The starting design is a 90-residue helical minibinder set against the Clp R domain of the chaperone ClpB from Propionibacterium freudenreichii subsp. shermanii.

Target sequence: TEKLTTMSRDAVTAAVRLALTKGNPTAEPVHLLHAMLMVPESSVAPLLKAVGADAARVDGAASAAIDKLPSSSGSSVAQPQLSGALARVLADAETRADKLGDQFVSTEHLLIALAEVDSDAKNILASNGVTTAALEKAFNDSRGD

Starting design: SRREREIRAMLELVAKIRAAVDADDERERLRWLRKYYRRVSRYDRRNRRRGADLREVIRHGVIQLIKAFDDPERLRAAADAADRKLRRLL

Predicted complex (target, then binder):
């Protein structure tokens, strides 16, 4: 079931629309990472700070990765499809929320899933010291685990 | 100033998006949104350590326009909001 918070739903929508804007035929995990980092009140910024990561550097790398994706300059406005990798990110995030007893999938769950599921987004996060384990610890600590 | 020139260039792109909405021209909406996104991205990369106020406004503004692309009324509202916020920084 897709019980996304408003912020998570907005982020996924923005990722798809970002792919459309860039002319990419699919929405990839890097689109989601970039979209989440472009929102100023994003709840992921405190989590990134907690693990010692520079959000601006992560976002810059995500933007650069998007620029390298296949793109079309045509006039088509057809909605990009979710890539297999992005679909797996969403599924992983849902599983994480369920295991923690969380009713909704938050942007924190999405960020942790991005760090886990194989994609350019995972590589970018890892290169900036953002691993699944580090995020899980920081997230659990913030919840009073 | 250089900052004022950047803001005015961004205002011009936002106005082009608005005009495309008024003309009900989806190709032009996408064309100008792509140009605005590219400009925002360039500014953001060049100013990672400075200009936080302008970077915040343009990053938030462009993502709201992207989200609203398929809904002309929402796109117009997002363009108007972006215009207002940019003008406050002049």
């Amino acid at each position: 079931t897709e019980k996304l918070t408003t912020m998570s739903r907005d982020a996924v929508t923005a990722a798809v629309r970002l792919a459309l804007t860039k002319g990419n035929p699919t929405a990839e995990p890097v689109h989601l990472l970039h979209a989440m980092l472009m929102v100023p009140e994003s709840s992921v910024a405190p989590l990134l700070k907690a693990v010692g990561a520079d959000a601006a550097r992560v976002d810059g790398a995500a933007s650069a990765a998007i620029d390298k994706l296949p793109s079309s300059s045509g006039s088509s406005v057809a909605q990009p499809q979710l890539s297999g990798a992005l679909a797996r990110v969403l599924a992983d995030a849902e599983t994480r929320a369920d295991k923690l007893g969380d009713q909704f999938v938050s942007t924190e769950h999405l960020l942790i899933a991005l760090a886990e599921v194989d994609s350019d987004a995972k590589n970018i996060l890892a290169s900036n010291g953002v691993t699944t384990a580090a995020l899980e610890k920081a997230f659990n600590d913030s919840r009073g685990d | 100033s250089r900052r004022e020139r950047e803001i005015r260039a961004m205002l011009e792109l936002v106005a082009k998006i608005r005009a495309a909405v008024d003309a009900d021209d989806e190709r032009e909406r996408l064309r100008w949104l792509r140009k605005y996104y590219r400009r925002v991205s360039r500014y953001d990369r060049r100013n990672r350590r400075r200009g936080a106020d302008l970077r915040e406004v343009i990053r938030h503004g462009v993502i709201q326009l992207i989200k609203a692309f398929d809904d002309p009324e929402r796109l117009r509202a997002a363009a108007d909001a972006a215009d207002r916020k940019l003008r406050r920084l002049l």

All structures and outcomes here are computed, with effects on binding inferred from predicted complexes rather than measured.

The binder meets the target mainly through its second and third helices. On helix 2, Tyr37 lies against the target's Leu18, Thr21 and Lys22 and hydrogen-bonds to its His34, while Arg34 reaches the target's backbone. On helix 3, Ile63 and Ile66 cover the target's Met38, Leu18 and Arg17, flanked by salt bridges from Arg59 and Lys67. Each variant is made from the running best, initially this design, and compared with it. Replacements are always in the binder.

Ile63 rests on the target's Met38, and Ile66 on its Arg17 and Leu18. Do Ile63Thr and Ile66Leu together make the binder less effective at binding?

Result: Yes, far less effective in the prediction, with no reliable placement on the target. Threonine is smaller and more polar, and leucine branches differently, so either could spoil the hydrophobic fit. This pair cannot separate their effects.

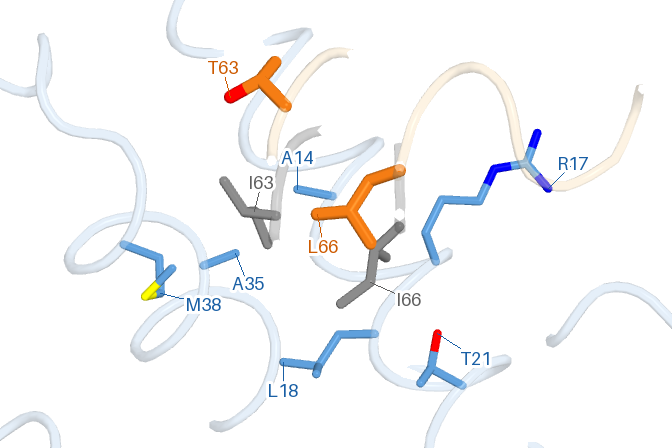
Ile63Thr and Ile66Leu near the target's Arg17, Leu18 and Met38, with old side chains gray, new ones orange and target residues blue. The close-ups each come from a single predicted structure, whose polar contacts are dashed; the description keeps to bonds found in a majority of the models.

Arg88, on helix 4, has no lasting contact with the target. With Arg88Glu, would the modelled complex be more or less stable?

Result: About equally stable, and the replacement is not kept. Glutamate also stays clear of the target, which probably explains why reversing the charge matters so little. Elsewhere, Tyr37 adds contact with the target's Met38.

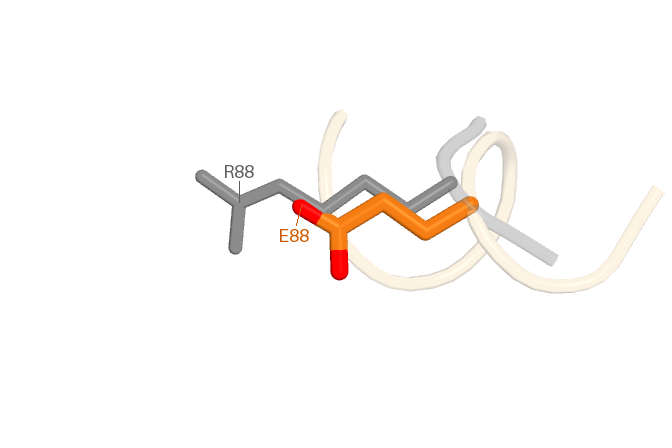
Arg88Glu, with no target residue close enough to be drawn.

Arg59, on helix 3, lies against the target's Met38, hydrogen-bonds to its Leu37 backbone and forms a salt bridge with its Asp59. Is Arg59Met predicted to enhance affinity, reduce it or be neutral?

Result: Strongly affinity-reducing, by prediction, with no convincing bound arrangement. Methionine offers a long, flexible chain but can make neither polar interaction, suggesting that arginine's charged tip matters here.

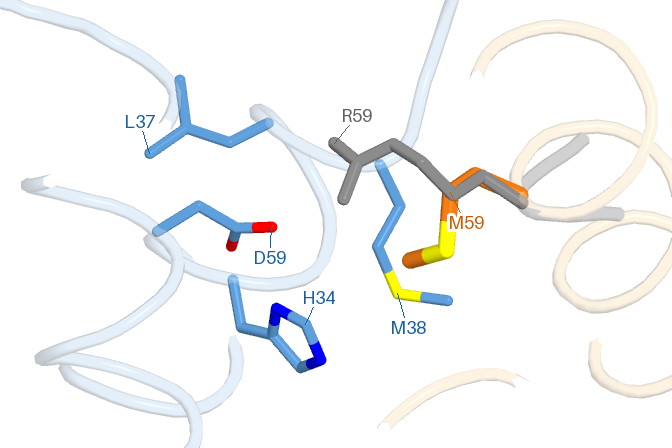
Arg59Met beside the target's His34, Leu37, Met38 and Asp59.

Arg38, on helix 2, makes no consistent contact with the target. Is the Arg38Glu variant predicted to be better, worse or a tie?

Result: Better, and it becomes the running best. Glu38 only brushes the target's Lys22, but a negative charge plausibly suits that neighbor better than a positive one, particularly on so arginine-rich a helix.

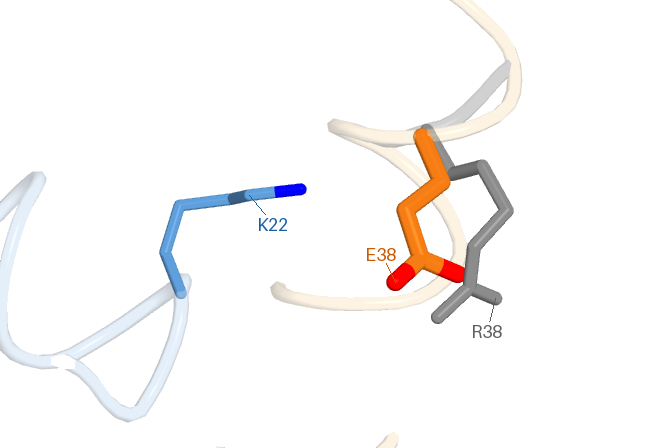
Arg38Glu beside the target's Lys22.

Arg34, on helix 2, leans on the target's Thr21 and hydrogen-bonds to its backbone. Does Arg34Gln make the binder less effective?

Result: Yes, predicted binding is far poorer, and the model cannot place the binder with confidence. Glutamine can donate hydrogen bonds, but it is shorter and uncharged, so it may fail to reach or hold the backbone.

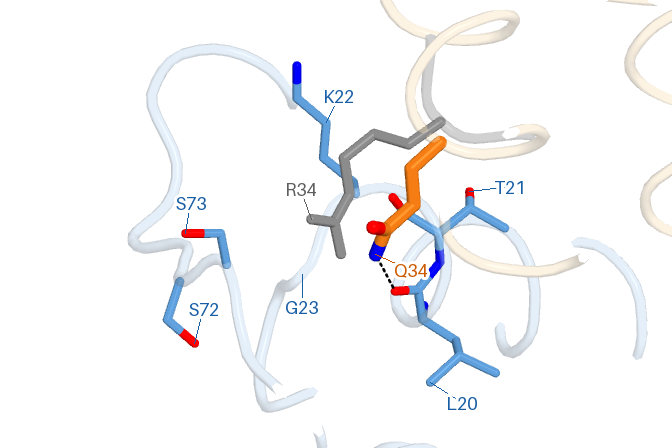
Arg34Gln near the target's Thr21, Lys22 and Ser72.

Glu26, on helix 2, sits against the target's Val77. Would Glu26Leu leave the predicted complex more or less stable?

Result: About equally stable, so the running best stands. Leucine touches the same valine. Elsewhere, Arg45 gains a hydrogen bond to the target's Ser63, and Ile63 meets its Val39. The Val77 contact seems too peripheral to reward a more hydrophobic partner.

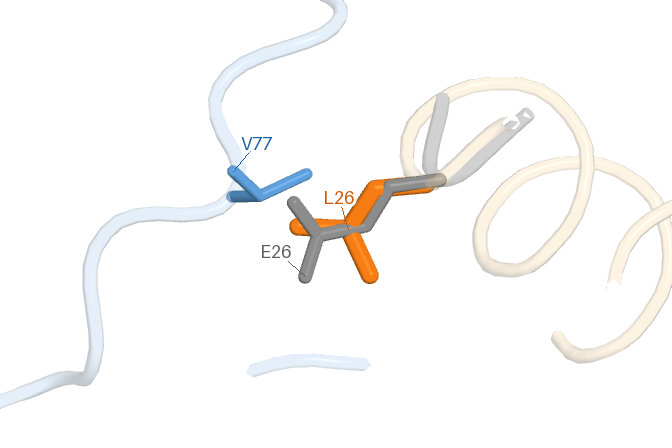
Glu26Leu beside the target's Val77.

Arg59 still engages the target's Leu37, Met38 and Asp59. Lys67, also on helix 3, lies against the target's Ala14, pairs with its Asp10 and hydrogen-bonds through the backbone to its Arg17. How should Arg59Leu with Lys67Ile be classed for predicted affinity: enhancing, reducing or neutral?

Result: Sharply reducing, with no dependable pose predicted. Both hydrophobic replacements remove a charge that faces an aspartate. The earlier methionine variant suggests that losing Arg59 could suffice, leaving the effect of Lys67Ile unknown.

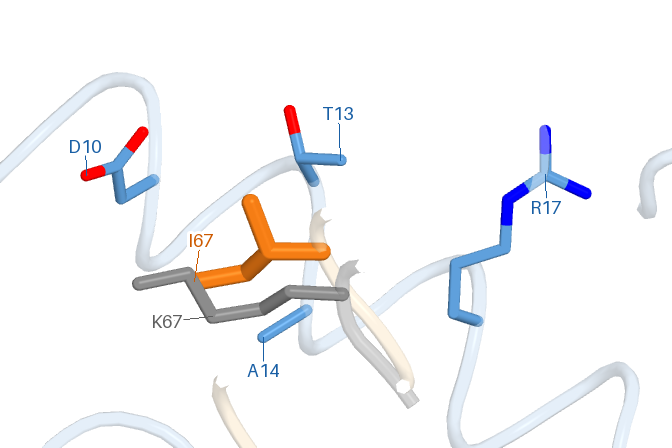
Lys67Ile near the target's Asp10, Ala14 and Arg17.

On helix 2, Leu33 grazes the target's Thr21, and Arg45 forms a salt bridge with its Asp67. Is the variant with Leu33Arg and Arg45Glu expected to be better, worse or a tie?

Result: Far worse, and the predicted placement becomes uncertain. Glu45 would face a like charge, while Arg33 puts a long, charged chain at a hydrophobic position. Either could be responsible.

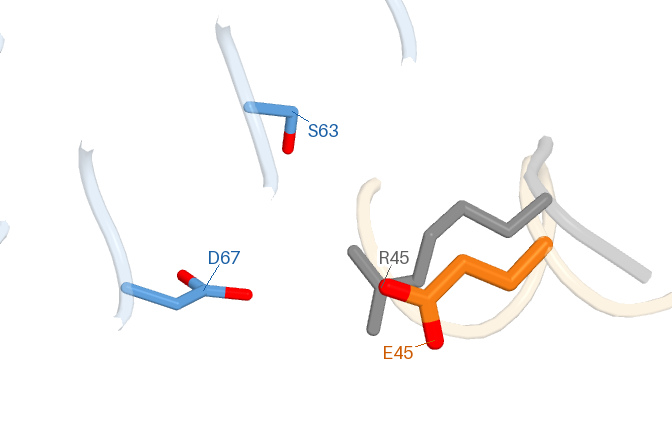
Arg45Glu laid onto the earlier design's pose, near the target's Ser63 and Asp67.

Arg48, in the loop after helix 2, hydrogen-bonds to the backbone of the target's Ala56. Gln64, on helix 3, has no regular target contact. Do Arg48Gln and Gln64Lys make the binder less effective?

Result: No, it is predicted to be more effective, and both replacements enter the running best. Gln48 keeps the hydrogen bond and also settles against Ala56, while Lys64 stays off the target. Glu38 now forms a salt bridge with the target's Lys22, and Arg45 adds contacts with its Gly60 and Ser63. Removing a positive charge near the target's Arg57 may help, but neither replacement can be credited alone.

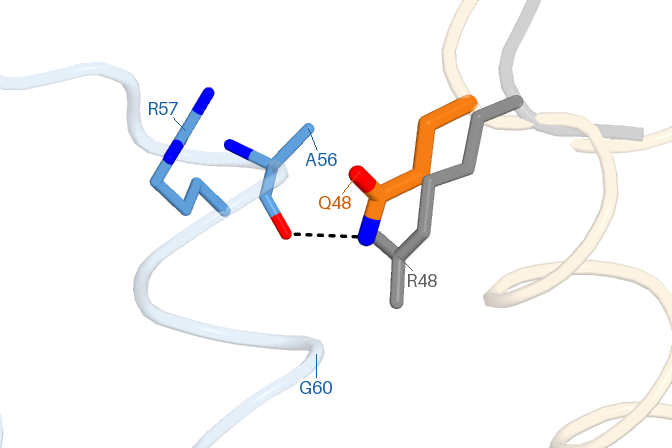
Arg48Gln near the target's Ala56, Arg57 and Gly60.

Lys67 now touches the target's Ala14 and keeps its backbone hydrogen bond to the target's Arg17. Would Lys67Asn make the computed complex more or less stable?

Result: Much less stable, and it is dropped. Asparagine retains both contacts, although Phe69 leaves the target's Leu20. The contacts do little to explain so large a loss. Lysine's charge near the target's Asp10 may matter, as may its greater readiness to form a helix.

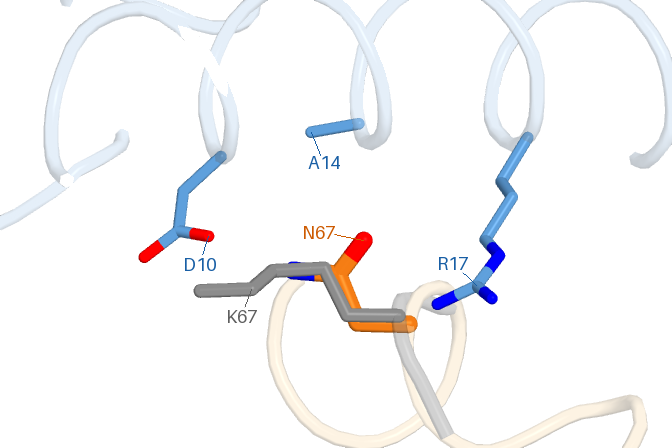
Lys67Asn near the target's Asp10, Ala14 and Arg17.

Val40, on helix 2, has no persistent target contact. Would Val40Gln be classed as affinity-enhancing, affinity-reducing or neutral in the prediction?

Result: Strongly affinity-reducing, as modelled. Gln40 just reaches the target's Met38, Ser41 gains a hydrogen bond to its Ser63, and Arg49 is no longer close to its Arg57. None of this explains the decline. Valine may instead support the binder's own hydrophobic packing.

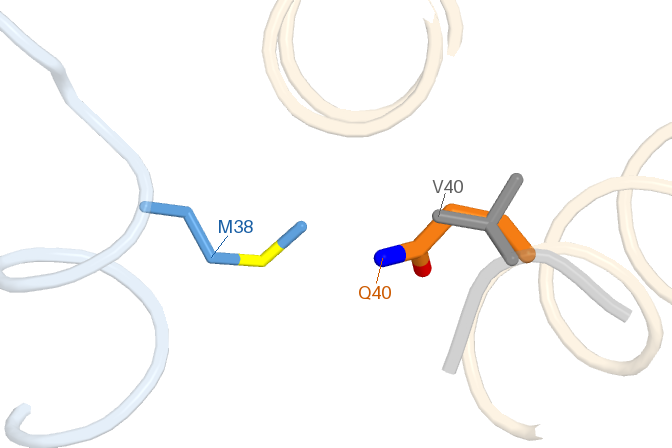
Val40Gln beside the target's Met38.

Asp70, in the loop after helix 3, forms a salt bridge with the target's Arg17. Does Asp70Glu come out better, worse or tied in the prediction?

Result: A tie, so aspartate stays. The longer glutamate keeps the bridge and adds a hydrogen bond to the target's Gln79. Leu33 gains packing against the target's Thr21 as Arg34 loses it, and Leu30 leaves the target's Leu20. These shifts may cancel out, and either acid seems to serve.

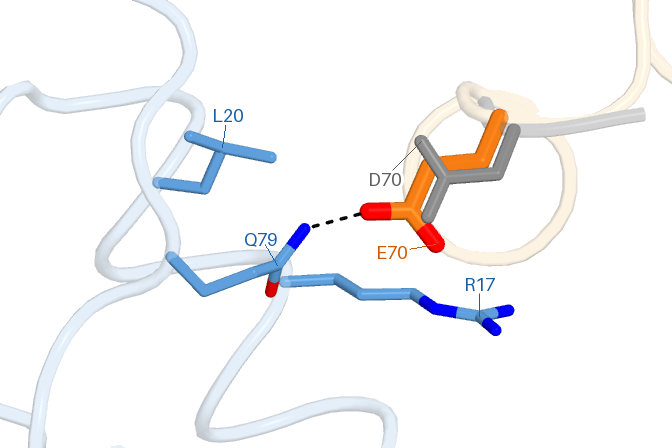
Asp70Glu near the target's Arg17, Leu20 and Gln79.

Arg45 lies over the target's Gly60, hydrogen-bonds to its Ser63 and pairs with its Asp67. Arg59 holds the target's Leu37, Met38 and Asp59. Do Arg45Lys and Arg59Ser render the binder less effective?

Result: Yes, far less effective by prediction, with no trustworthy pose. Lysine preserves the charge but has fewer hydrogen-bonding options, while serine gives up both reach and charge. Since Arg59 is lost too, this does not show whether lysine could serve at position 45.

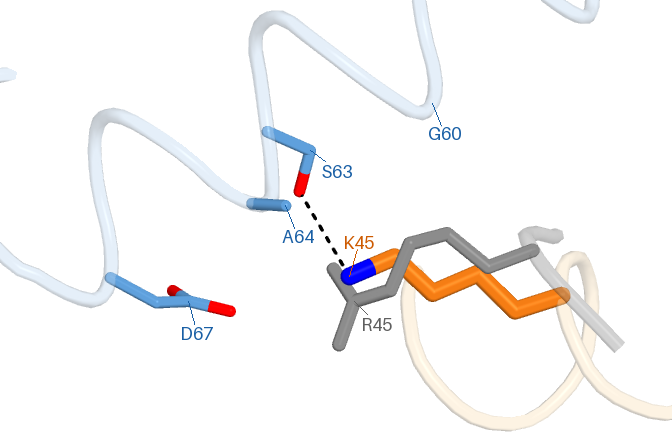
Arg45Lys near the target's Gly60, Ser63, Ala64 and Asp67.

Arg59 combines packing against the target's Met38 with bonds to its Leu37 backbone and Asp59. If Arg59Trp went in, would the modelled complex be more or less stable?

Result: Less stable, and arginine stays. Tryptophan lies against the target's His34 and Met38 but loses both polar bonds. Arg55 takes over the pairing with the target's Asp59, and His60 trades the target's Pro40 for a hydrogen bond to its Glu41. Lys67 and Phe69 lose their packing on the target's Ala14 and Leu20. The broad ring and substitute salt bridge may explain why the setback is milder than with methionine.

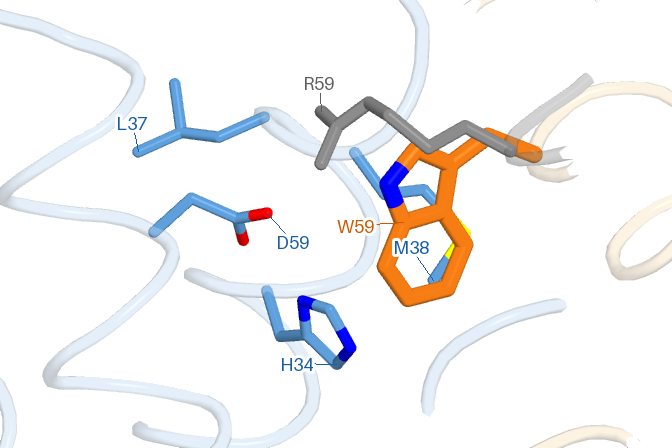
Arg59Trp beside the target's His34, Leu37, Met38 and Asp59.

Arg45 spans the target's Gly60, Ser63 and Asp67. Is Arg45Tyr expected to enhance affinity, reduce it or be neutral?

Result: It greatly reduces predicted affinity, and no clear binding position emerges. Tyrosine cannot form the salt bridge, and its rigid ring may fit poorly along the target's helix. As a lone replacement, it shows that position 45 matters in its own right.

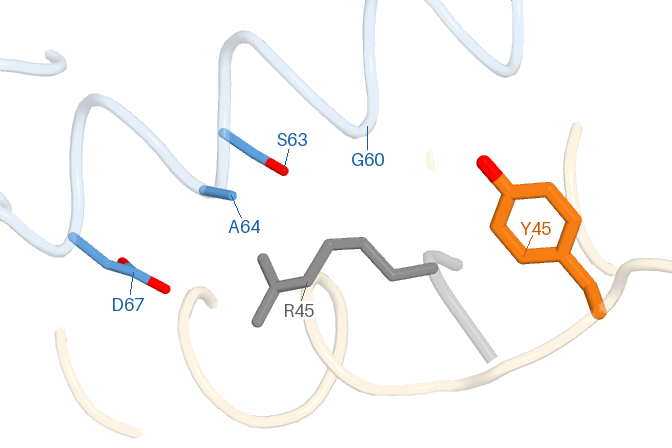
Arg45Tyr laid onto the earlier design's pose, near the target's Gly60, Ser63 and Asp67.

In the present running best, Arg34 rests on the target's Thr21 and hydrogen-bonds to the backbone of both Thr21 and the target's Ser72. Is Arg34Gln predicted to be better, worse or a tie here?

Result: Far worse, again without a credible pose. The improvements elsewhere do not rescue it, which supports the idea that arginine's length and branched tip are needed to link the target's helix and nearby loop.

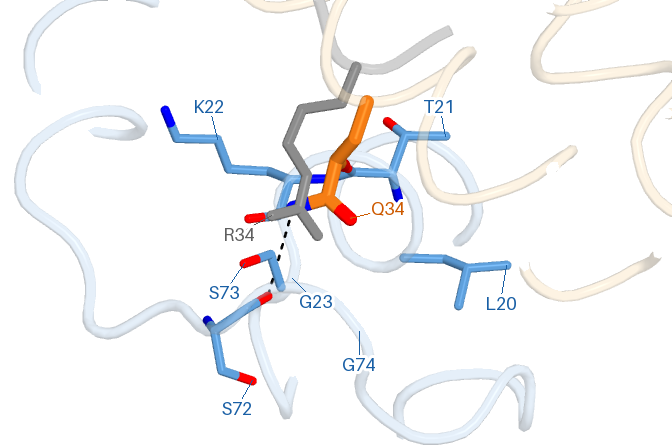
Arg34Gln near the target's Thr21, Ser72 and Gly74.

Phe69, in the loop after helix 3, lies against the target's Leu20. Does Phe69Val make the binder less effective?

Result: No, more effective in the prediction, and it becomes the running best. Valine rests against the target's Arg17 instead. Leu33 now packs against the target's Thr21, Leu30 leaves its Leu20, and Arg34 shifts a backbone hydrogen bond from the target's Thr21 to its Lys22, despite approaching that like charge. The smaller side chain may let the helices seat more comfortably.

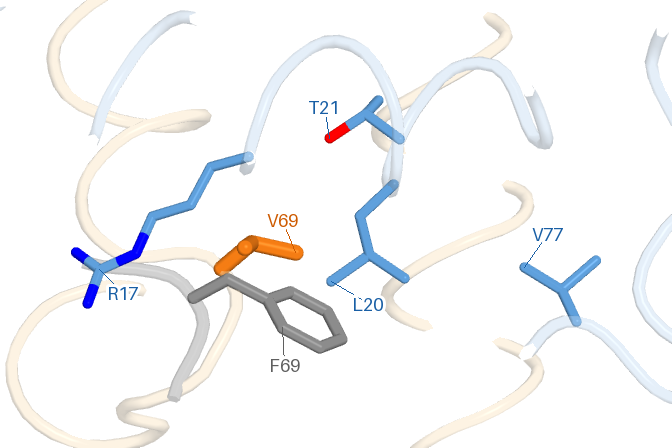
Phe69Val near the target's Arg17, Leu20 and Thr21.

Val62, on helix 3, lightly touches the target's Met38. Would Val62Asp make the predicted complex more or less stable?

Result: Far less stable, so valine stays. Aspartate presses against Met38, probably burying a charge on a hydrophobic surface. Ser41 and Glu56 lose their contacts with the target's Ser63 and Pro40, and Arg34 is no longer near the charge of the target's Lys22.

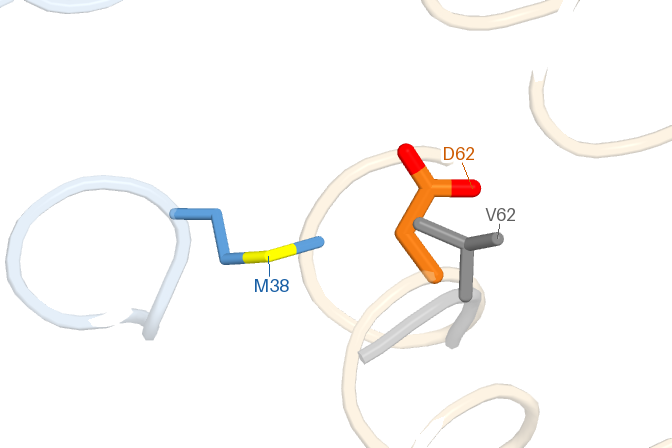
Val62Asp beside the target's Met38.

Ile66, on helix 3, fits against the target's Arg17 and Leu18. Is Ile66Leu alone predicted to be affinity-enhancing, affinity-reducing or neutral?

Result: Strongly affinity-reducing, according to the model. Leucine keeps the target's Leu18 but exchanges its Arg17 for its Thr21. Arg34, Ser41 and Lys67 lose hydrogen bonds to the target's Ser72, Ser63 and Arg17, respectively. With size and hydrophobicity essentially unchanged, shape is the likely cause. This replacement may also account for the first variant's loss.

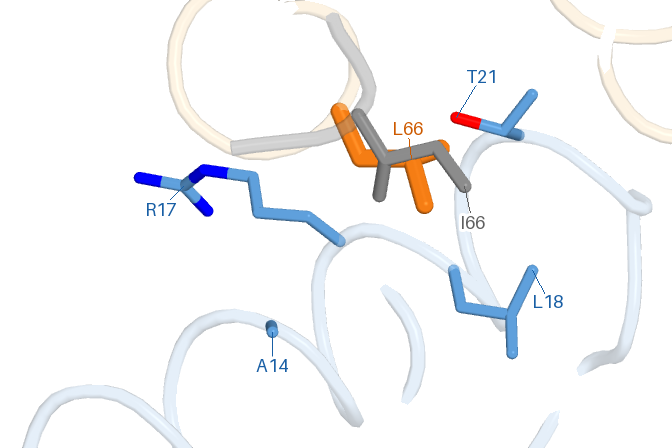
Ile66Leu near the target's Ala14, Arg17, Leu18 and Thr21.

The best design overall carries Arg38Glu, Arg48Gln, Gln64Lys and Phe69Val. It is predicted to bind far better than the starting design, with a confidently modelled interface.

Final design: SRREREIRAMLELVAKIRAAVDADDERERLRWLRKYYERVSRYDRRNQRRGADLREVIRHGVIKLIKAVDDPERLRAAADAADRKLRRLL

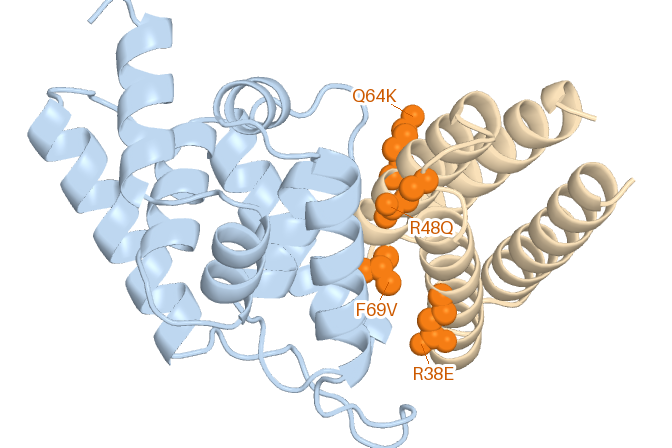
The whole final complex, with the target pale blue, the binder pale orange and side chains that differ from the start as orange spheres.

For this target, the predictions favor a closely fitted hydrophobic center ringed by long, charged side chains. At the center, the binder's Ile66 suits the target's Arg17 and Leu18, and valine is preferred to aspartate at position 62, beside the target's Met38. Tyr37 and Ile63 complete this surface, though neither is tested alone. Around it, the predictions favor arginine at binder position 34 for the target's backbone, at 45 for its Ser63 and Asp67, and at 59 for its Leu37 backbone and Asp59. They also favor lysine at 67, glutamate at 38 opposite the target's Lys22, a compact valine at 69, and Gln48 with Lys64 as a pair. Positions 26 and 88 tolerate the replacements tried, and 70 accepts either acid.

The predictions argue against replacing the anchoring arginines with uncharged residues, putting polar side chains at binder positions 40 or 62, shortening Lys67 to asparagine, or treating leucine as interchangeable with Ile66.